The binder covers a largely hydrophobic surface on a ParA family protein from Acinetobacter baumannii, where a helix lies beside a β-strand at the end of the target sequence. The binder is a 67-residue miniprotein that meets this surface with a strand and a helix of its own.

Target sequence: MKKIVITNEKGGIGKTSVAVHLAHYCYERGMRVLFVDMDKQGNSGFSLSKVAVEIKDTHSLFADIQNFETLDKYFVLFKGNKSLKSLFDPTEQEFKLDKVEEYQRNFKSNIAKANEFFDICIFDTPPTDGPFQRLPLLVSEFALSPFFIG

Starting binder: ERKRKRKSKMYFNLIEITGPGKRRYKLRVVRDDDDDDEDAFDKILKVVLRIINNEDIADDEEVRITV

In silico complex, binder last:
Amino acid sequence: MKKIVITNEKGGIGKTSVAVHLAHYCYERGMRVLFVDMDKQGNSGFSLSKVAVEIKDTHSLFADIQNFETLDKYFVLFKGNKSLKSLFDPTEQEFKLDKVEEYQRNFKSNIAKANEFFDICIFDTPPTDGPFQRLPLLVSEFALSPFFIG
Amino acid sequence: ERKRKRKSKMYFNLIEITGPGKRRYKLRVVRDDDDDDEDAFDKILKVVLRIINNEDIADDEEVRITV
């Protein structure tokens, strides 16, 4: 499985569109796609939820142990949502400092388990520097950064 | 004649995070006046997948590659 992070150096415009287009491009060519939306706003997850075969919450990549053997692997979407806020933000009521290391370990382990089941893993990341940007970069071989010159 | 082609306003940096060289690729779409943004994405993504799969990297007629 090849892993690619879609990032943007400035502003979020275009990044989500590129991530969604790459996912469609790969799927239409018969690739098994794992798409992971790391943004609590969930814009790419919303766009892909109409075509994804399996839909799960990105939060579960941190909080749970995944079993990819039981999933339909043609197009699996982990959808971003507001549940991501409590994982690493110490201002959140449900934040647990003693879980932070476990969450990071679970994420890395779950992505490693996905290696034999998918052809490509695509991460869409939030514009804000933090764990939801850094963790995909730690596990991926490539980063793709779109920009416009105006 | 090349001056008549519309300058692409769409660039991509593809960064190899792992590997000995940690190469950086600047990808620029050579757009015709009739190309829309979806056509431009397809041209770029074809090259991105070629690079990711360790295929031969050569200038595409539709995409310029700078390493």

The structures and outcomes here come from a prediction model, not from measurement, and real binding may differ.

At the start, Phe12 on the binder's first strand rests against the target's Val18 and Pro146. The binder's helix lays Phe41, Leu45, Val48, Leu49 and Ile52 across a patch that includes the target's His21, Leu22, Tyr25, Phe142 and Leu144. Each candidate makes a few swaps in the baseline, the best binder so far.

## Candidate 1: positions 17 and 45

Ile17Tyr/Leu45Phe is predicted to strengthen binding. On the binder's strand, Ile17 only grazed the target's Phe142 and Ala143, whereas Tyr17 packs against both and against Glu141, with which it also forms a backbone hydrogen bond. On the helix, Phe45 keeps leucine's contacts with the target's His21, Leu22 and Tyr25 and adds Val18. The pose shifts, bringing binder Asn13 against target Phe147. Both rings plausibly cover more surface, though their effects cannot be separated here. This becomes the baseline.

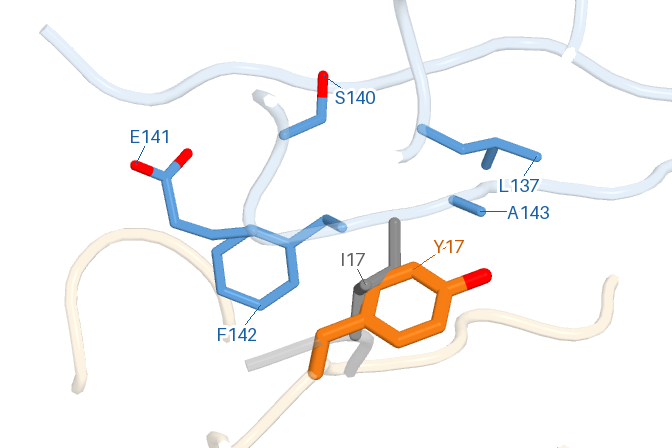
Ile17Tyr near the target's Glu141, Phe142 and Ala143, with the old side chain in gray, the new one in orange and target residues in blue. Each close-up shows one of several predicted models, with close polar atoms joined by dashes; the text goes by what most predictions agree on, which may be fewer bonds.

## Candidate 2: positions 42 and 52

Asp42Glu/Ile52Leu leaves predicted affinity about the same. Both helix swaps preserve chemistry and contacts: the acid at 42 still lies against the target's Tyr25, and the aliphatic side chain at 52 against its Lys2 and Phe142. The baseline stays.

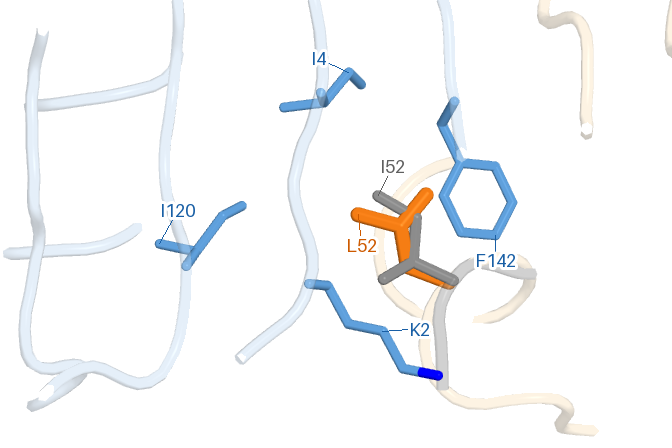
Ile52Leu beside the target's Lys2, Ile4, Ile120 and Phe142.

## Candidate 3: positions 16 and 45

With Glu16Gln/Phe45Leu, predicted affinity is lower. Gln16 touches the target's Phe142 just as glutamate did, but Leu45 gives up the target's Val18 and Tyr25, and binder Leu49 loses target Met31. The likelier cause is position 45, where leucine seems too small to span the face of the target helix.

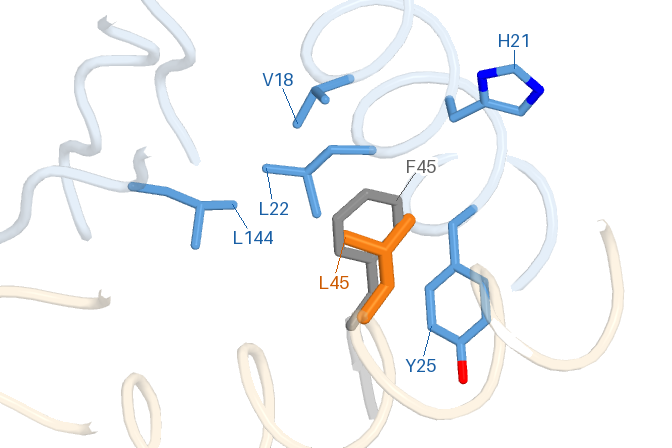
Phe45Leu against the target's Val18, His21, Leu22 and Tyr25.

## Candidate 4: four helix positions

Glu38Phe/Phe41Tyr/Phe45Leu/Lys46Tyr is a poorer predicted binder. Phe38 and Tyr41 merely retain the existing contacts around the target's His21, and Tyr46 only brushes its Tyr25 and Arg29. Leu45 again loses the target's Val18 and Tyr25, suggesting that aromatics nearby cannot stand in for a ring at 45.

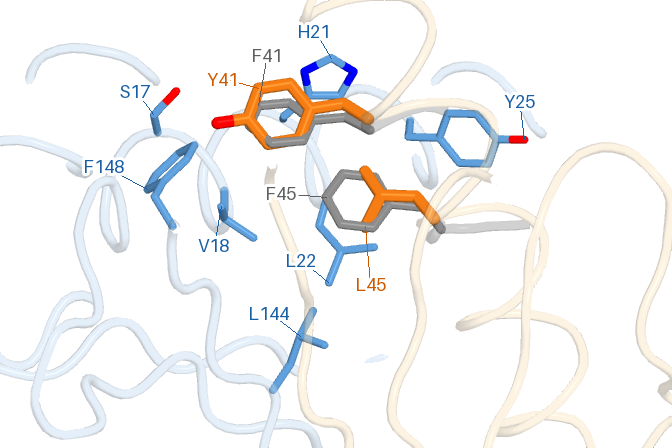
Phe45Leu and Phe41Tyr near the target's Val18, His21, Leu22 and Tyr25.

## Candidate 5: positions 8, 11, 17 and 35

Ser8Lys/Tyr11Leu/Tyr17Phe/Asp35Val is predicted to bind much more weakly. The pose shifts and the pairing between binder and target strands rearranges. Leu11 loses tyrosine's backbone hydrogen bond to target Phe147, Phe17 loses the one to target Glu141, and binder Lys9 lets go of target Ile149. Neither Lys8 nor Val35, which sits in a loop, makes lasting contact. The altered pairing probably matters, but it cannot be pinned on one swap.

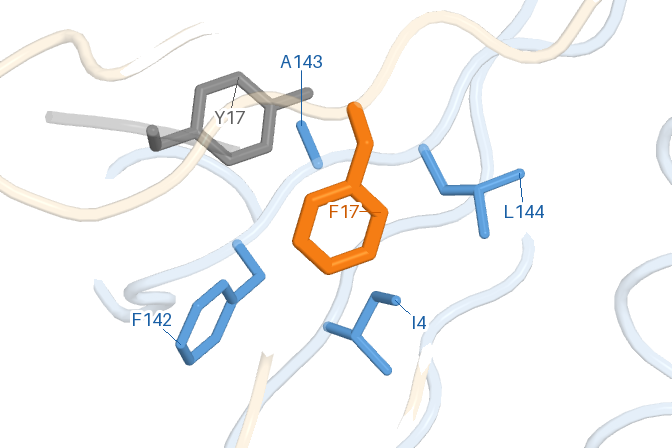
Tyr17Phe near the target's Ile4, Phe142 and Leu144, with the old binder laid onto the new pose.

## Candidate 6: positions 12 and 17

Predicted affinity is far lower with Phe12Thr/Tyr17Val. Phe12 filled a hydrophobic site formed by the target's Val18, Leu144 and Pro146, and the small, polar threonine leaves it. Val17 loses the hydrogen bond to target Glu141 and hardly touches the neighboring residues. The pose shifts, and the binder's Lys9 and Tyr11 lose their backbone bonds too, as though the rings had helped hold the strand in place.

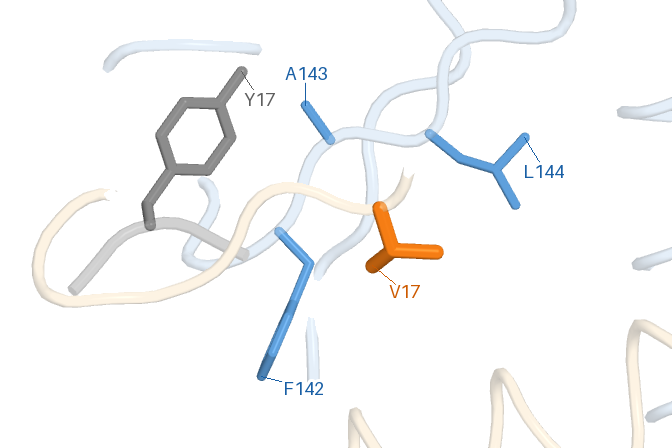
Tyr17Val near the target's Phe142, Ala143 and Leu144, with the old binder laid onto the new pose.

## Candidate 7: positions 13 and 45

Asn13Arg/Phe45Gln is predicted to weaken binding sharply. Arg13 keeps asparagine's backbone bond to target Ser145 and its contact with Phe147. Gln45, however, loses the target's Val18 and His21 and puts a polar amide beside Leu22, which is probably the main cost. A new hydrogen bond from binder Glu38 to target His21 does not make up the difference.

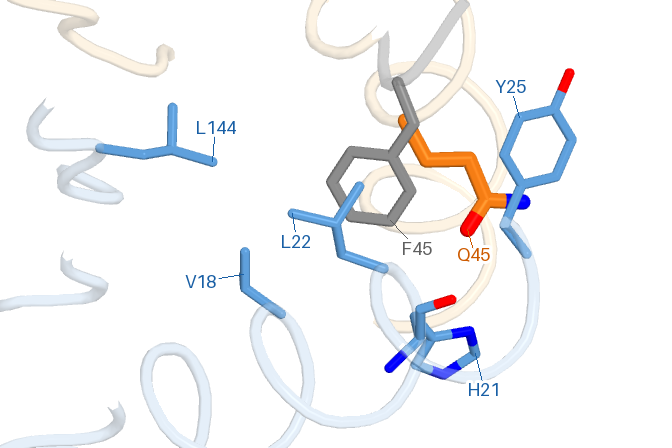
Phe45Gln facing the target's Val18, His21, Leu22 and Tyr25.

## Candidate 8: positions 16, 17, 45 and 49

Glu16Pro/Tyr17Trp/Phe45Gln/Leu49Met is a far poorer predicted binder. The model cannot place it on the target with confidence, so there are no reliable contacts to compare. Proline generally disrupts strands, and Gln45 again removes a central ring, but these are only possible causes.

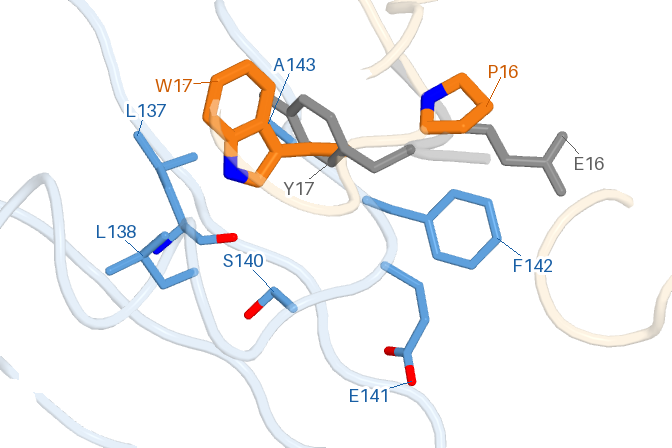
Tyr17Trp and Glu16Pro near the target's Glu141, Phe142 and Ala143.

## Candidate 9: positions 11 and 46

Tyr11Arg/Lys46Asn makes little difference to predicted binding. Arg11 keeps the backbone bond to target Phe147 and still packs against Phe147 and Ile149, presumably through the hydrocarbon part of its side chain. Asn46, like lysine, only skims the target's Tyr25. Position 11 appears not to need a ring, and the baseline is unchanged.

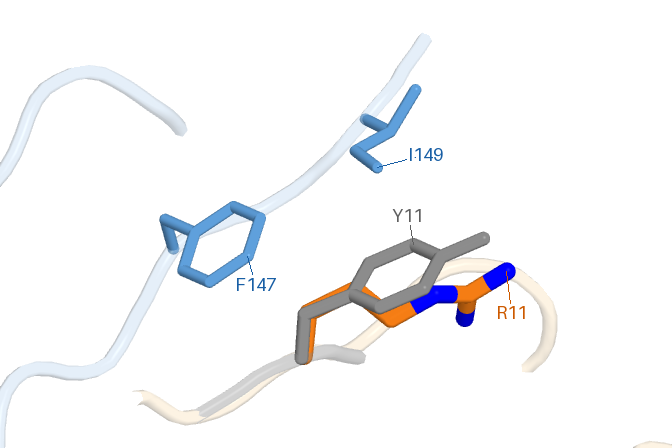
Tyr11Arg beside the target's Phe147 and Ile149.

## Candidate 10: positions 8 and 17

Ser8Gln/Tyr17Glu is predicted to bind more weakly. Gln8 gains a contact with target Phe148. Glu17 keeps the backbone bond to target Glu141 but loses tyrosine's packing on Phe142 and Ala143, and it sets one acid beside another. The backbone bond alone seems not to account for what tyrosine contributes.

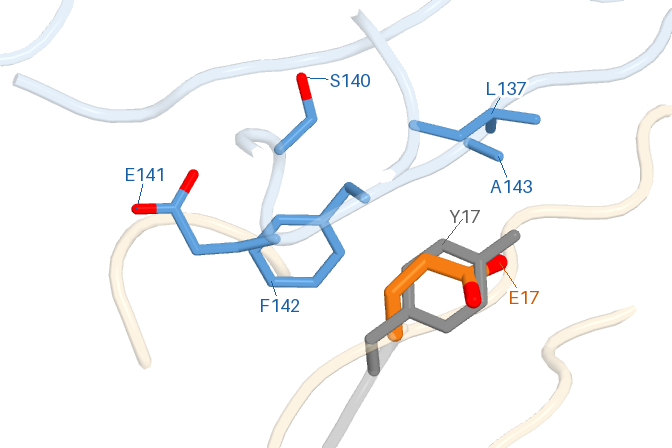
Tyr17Glu near the target's Glu141, Phe142 and Ala143.

## Candidate 11: positions 8, 11, 13 and 38

With Ser8Lys/Tyr11Ile/Asn13Tyr/Glu38Ser, predicted affinity is higher. Ile11 forms backbone bonds with, and packs against, the target's Phe147 and Phe148, where tyrosine bonded only to Phe147. Tyr13 keeps the bond to target Ser145 and offers a ring to Phe147, while Lys8 reaches target Gly150. Binder Lys9 loses its bond to target Ile149, and Ser38 largely withdraws from target His21.

Isoleucine and tyrosine both suit β-strands, so better strand pairing is a reasonable explanation, though no swap is isolated. All four carry forward into the new baseline.

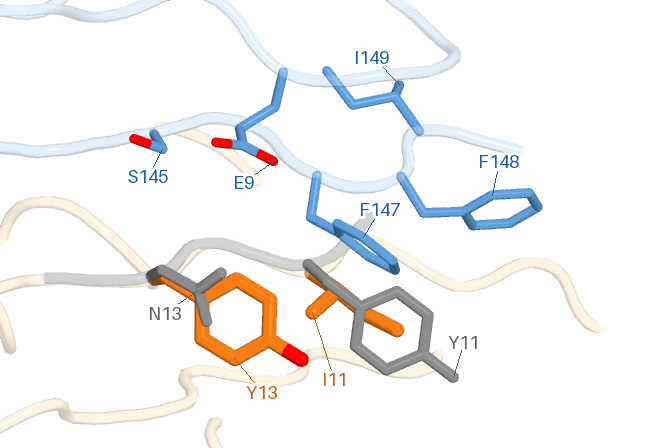
Tyr11Ile and Asn13Tyr along the target's Ser145, Phe147, Phe148 and Ile149.

## Candidate 12: positions 15 and 46

Ile15Val/Lys46Glu is predicted to weaken binding. Val15 preserves the backbone bond to target Ala143, and Glu46 stays at the fringe of target Tyr25. Some contacts even appear elsewhere, including binder Tyr17 with target Leu137, so the contacts do not explain the result.

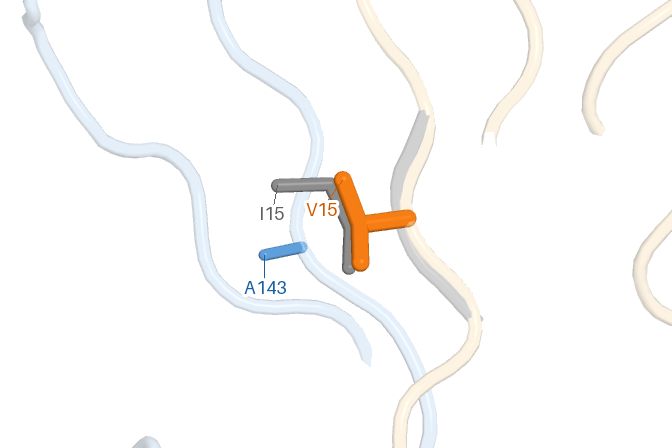
Ile15Val beside the target's Ala143.

## Candidate 13: positions 15 and 52

Predicted affinity is essentially unchanged by Ile15Val/Ile52Val, and the baseline stays. Val15 again holds the bond to target Ala143, while Val52 keeps the target's Lys2 and Phe142 and adds Ile4. Since valine at 15 is tolerated here, the charge reversal at 46 becomes the likelier cause of the previous result.

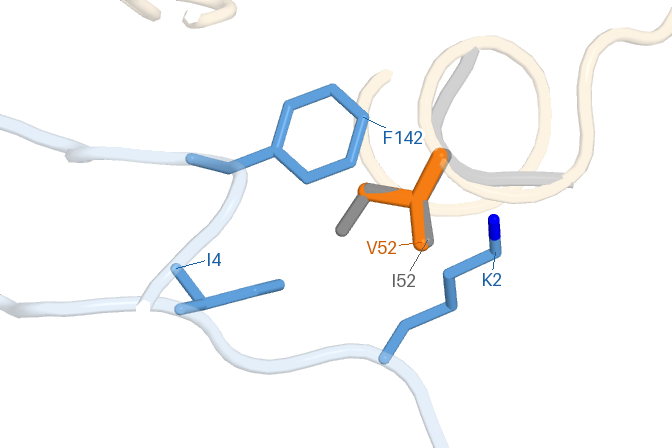
Ile52Val against the target's Lys2, Ile4 and Phe142.

## Candidate 14: positions 11, 12, 13 and 46

Ile11Val/Phe12Leu/Tyr13Phe/Lys46Tyr is predicted to bind far more weakly. Although the strand swaps look conservative, the pairing slips by one residue. Phe13 takes over Phe12's site at the target's Val18, Leu144 and Pro146, Leu12 bonds to target Phe147, and Val11 is left barely in contact. Binder Ile15 loses its bond to target Ala143, and binder Glu16 comes close to the like-charged target Glu9. Tyr46 remains peripheral. The site may be drawing in the nearest phenylalanine and pulling the strand out of register.

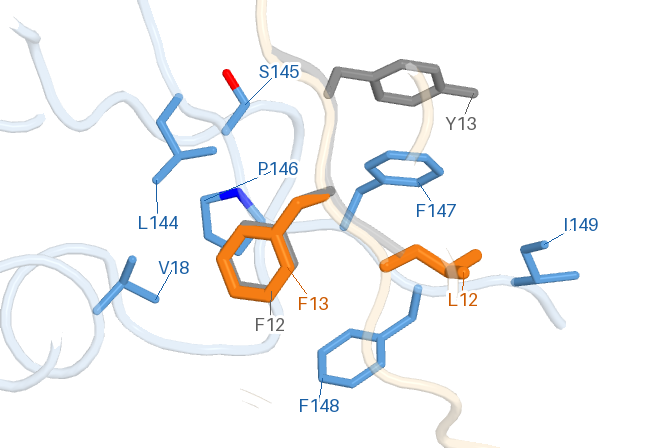
Phe12Leu and Tyr13Phe near the target's Val18, Leu144, Pro146 and Phe147.

## Candidate 15: positions 9, 13, 16 and 41

Lys9Ile/Tyr13Leu/Glu16Tyr/Phe41Tyr lowers predicted affinity greatly. Ile9 and Leu13 keep their predecessors' contacts, and Tyr16 adds target Glu141, while Tyr41 loses target Ile149. Taking the ring away from target Phe147, or bringing a hydroxyl toward target Val18, could be costly, but such small contact changes leave the size of the drop unexplained.

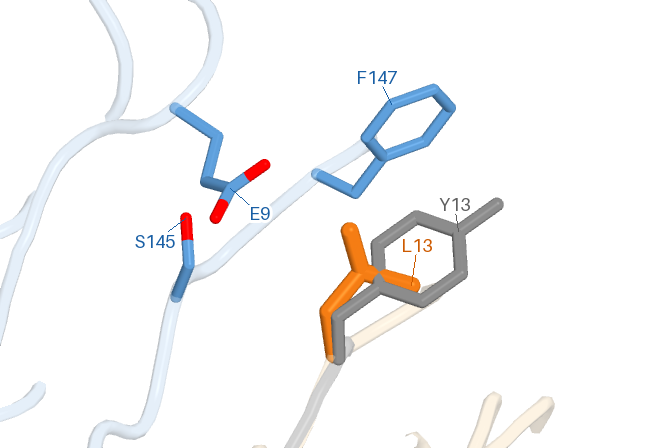
Tyr13Leu near the target's Glu9, Ser145 and Phe147.

## Candidate 16: positions 9, 11, 16 and 31

Lys9Ile/Ile11Asn/Glu16Asp/Arg31Leu is a poorer predicted binder. Ile9 loses lysine's backbone bond to target Gly150, and Asn11 loses both its bond and its packing with target Phe148. Asp16 still touches target Phe142, while Leu31, on the second strand, drops a faint contact with target Ile149. This end of the pairing seems to fray, perhaps because asparagine favors strands less than isoleucine does.

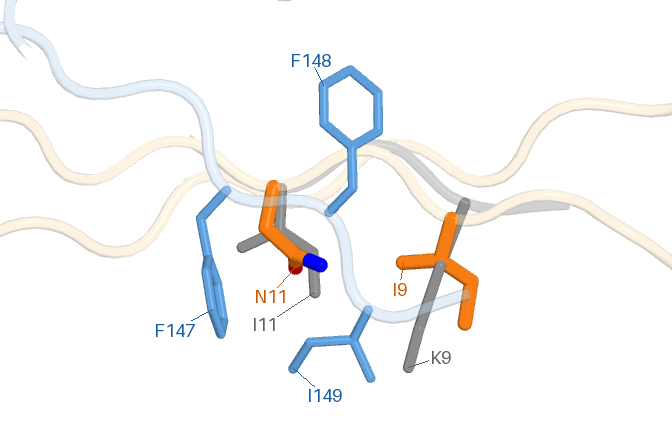
Ile11Asn and Lys9Ile beside the target's Phe147, Phe148 and Ile149.

## Candidate 17: positions 10, 12, 15 and 38

With Met10Ser/Phe12Lys/Ile15Arg/Ser38Asn, predicted affinity falls steeply. Ser10 gives up methionine's packing on target Ile149. Lys12 still lies along the target's Leu144 and Pro146, but it loses Val18 and brings a charge into a hydrophobic site. Arg15 keeps the backbone bond to target Ala143, and Asn38 gains a hydrogen bond to target His21. The lost nonpolar packing probably outweighs that gain.

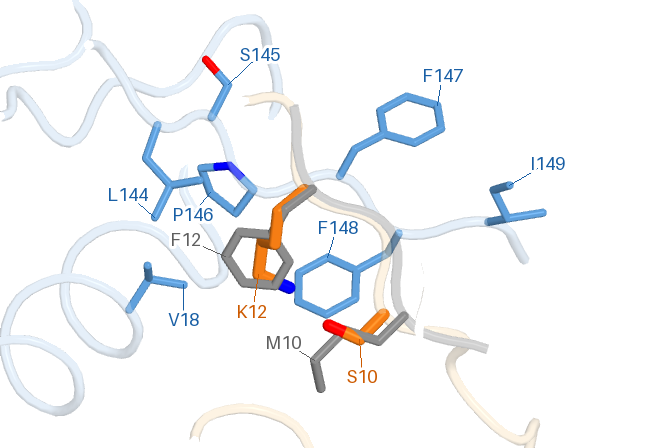
Phe12Lys and Met10Ser near the target's Val18, Leu144, Pro146 and Ile149.

## Candidate 18: positions 46 and 49

Lys46Pro/Leu49Met is predicted to weaken binding. Pro46 packs against target Tyr25, and Met49 adds target Ile120 to leucine's contacts with Tyr25, Cys26 and Met31. Yet binder Asp42 loses target Tyr25, and binder Phe45 loses target Leu144. A proline in mid-helix breaks the backbone hydrogen bonding and may unseat these neighbors.

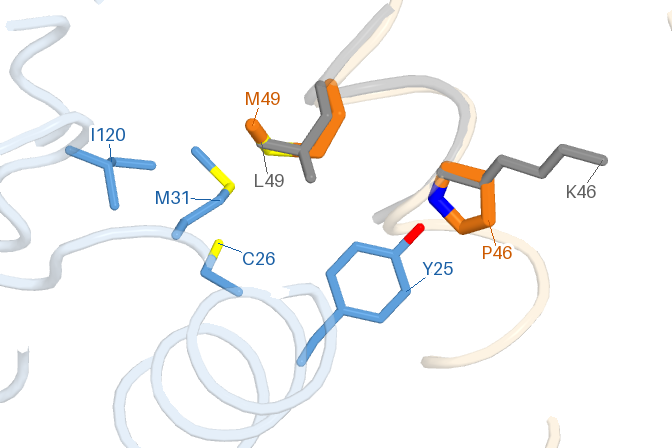
Leu49Met and Lys46Pro near the target's Tyr25, Cys26, Met31 and Ile120.

## The final design

The best design is candidate 11, which carries Ser8Lys/Tyr11Ile/Asn13Tyr/Ile17Tyr/Glu38Ser/Leu45Phe relative to the start. It is predicted to bind far more tightly than the starting binder, and its modelled interface is confident.

Final binder: ERKRKRKKKMIFYLIEYTGPGKRRYKLRVVRDDDDDDSDAFDKIFKVVLRIINNEDIADDEEVRITV

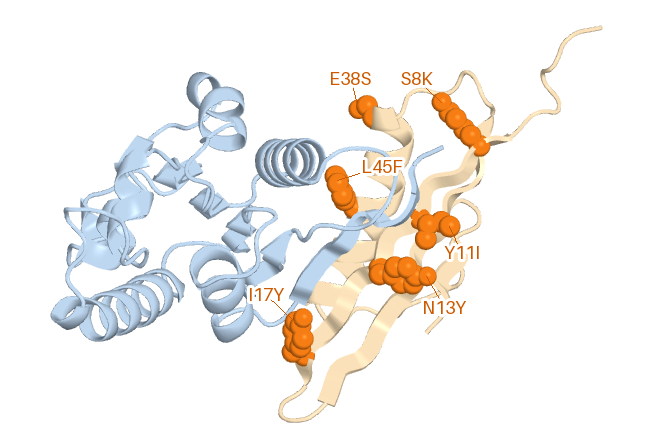
The final complex, with the target in pale blue, the binder in pale orange and the side chains that differ from the start as orange spheres.

## What this target wants

The predictions favor a binder strand paired in register with the target's Glu141 to Gly150, through backbone hydrogen bonds from binder positions 9, 11, 13, 15 and 17. Phe12 appears to anchor it in the site formed by the target's Val18, Leu144 and Pro146, and Tyr17 covers the target's Glu141 to Ala143. Every candidate replacing either one is a poorer predicted binder, though always with other swaps alongside. Ile11 and Tyr13 are favored together beside target Phe147, with Met10 supplying nonpolar contact to target Ile149.

On the binder's helix, the predictions favor phenylalanine at 45, spanning the target's Val18, His21, Leu22 and Tyr25, flanked by hydrophobic Phe41, Val48 and Leu49. Position 52 accepts isoleucine, leucine or valine, and conservative swaps at 15 and 42 also seem tolerated.

The predictions disfavor smaller or polar side chains at 12 and 45, an acid at 17 and probably at 46, proline within the strand or helix, and combinations that shift the strand's register. Extra contacts at the rim do not appear to repay lost packing in the center.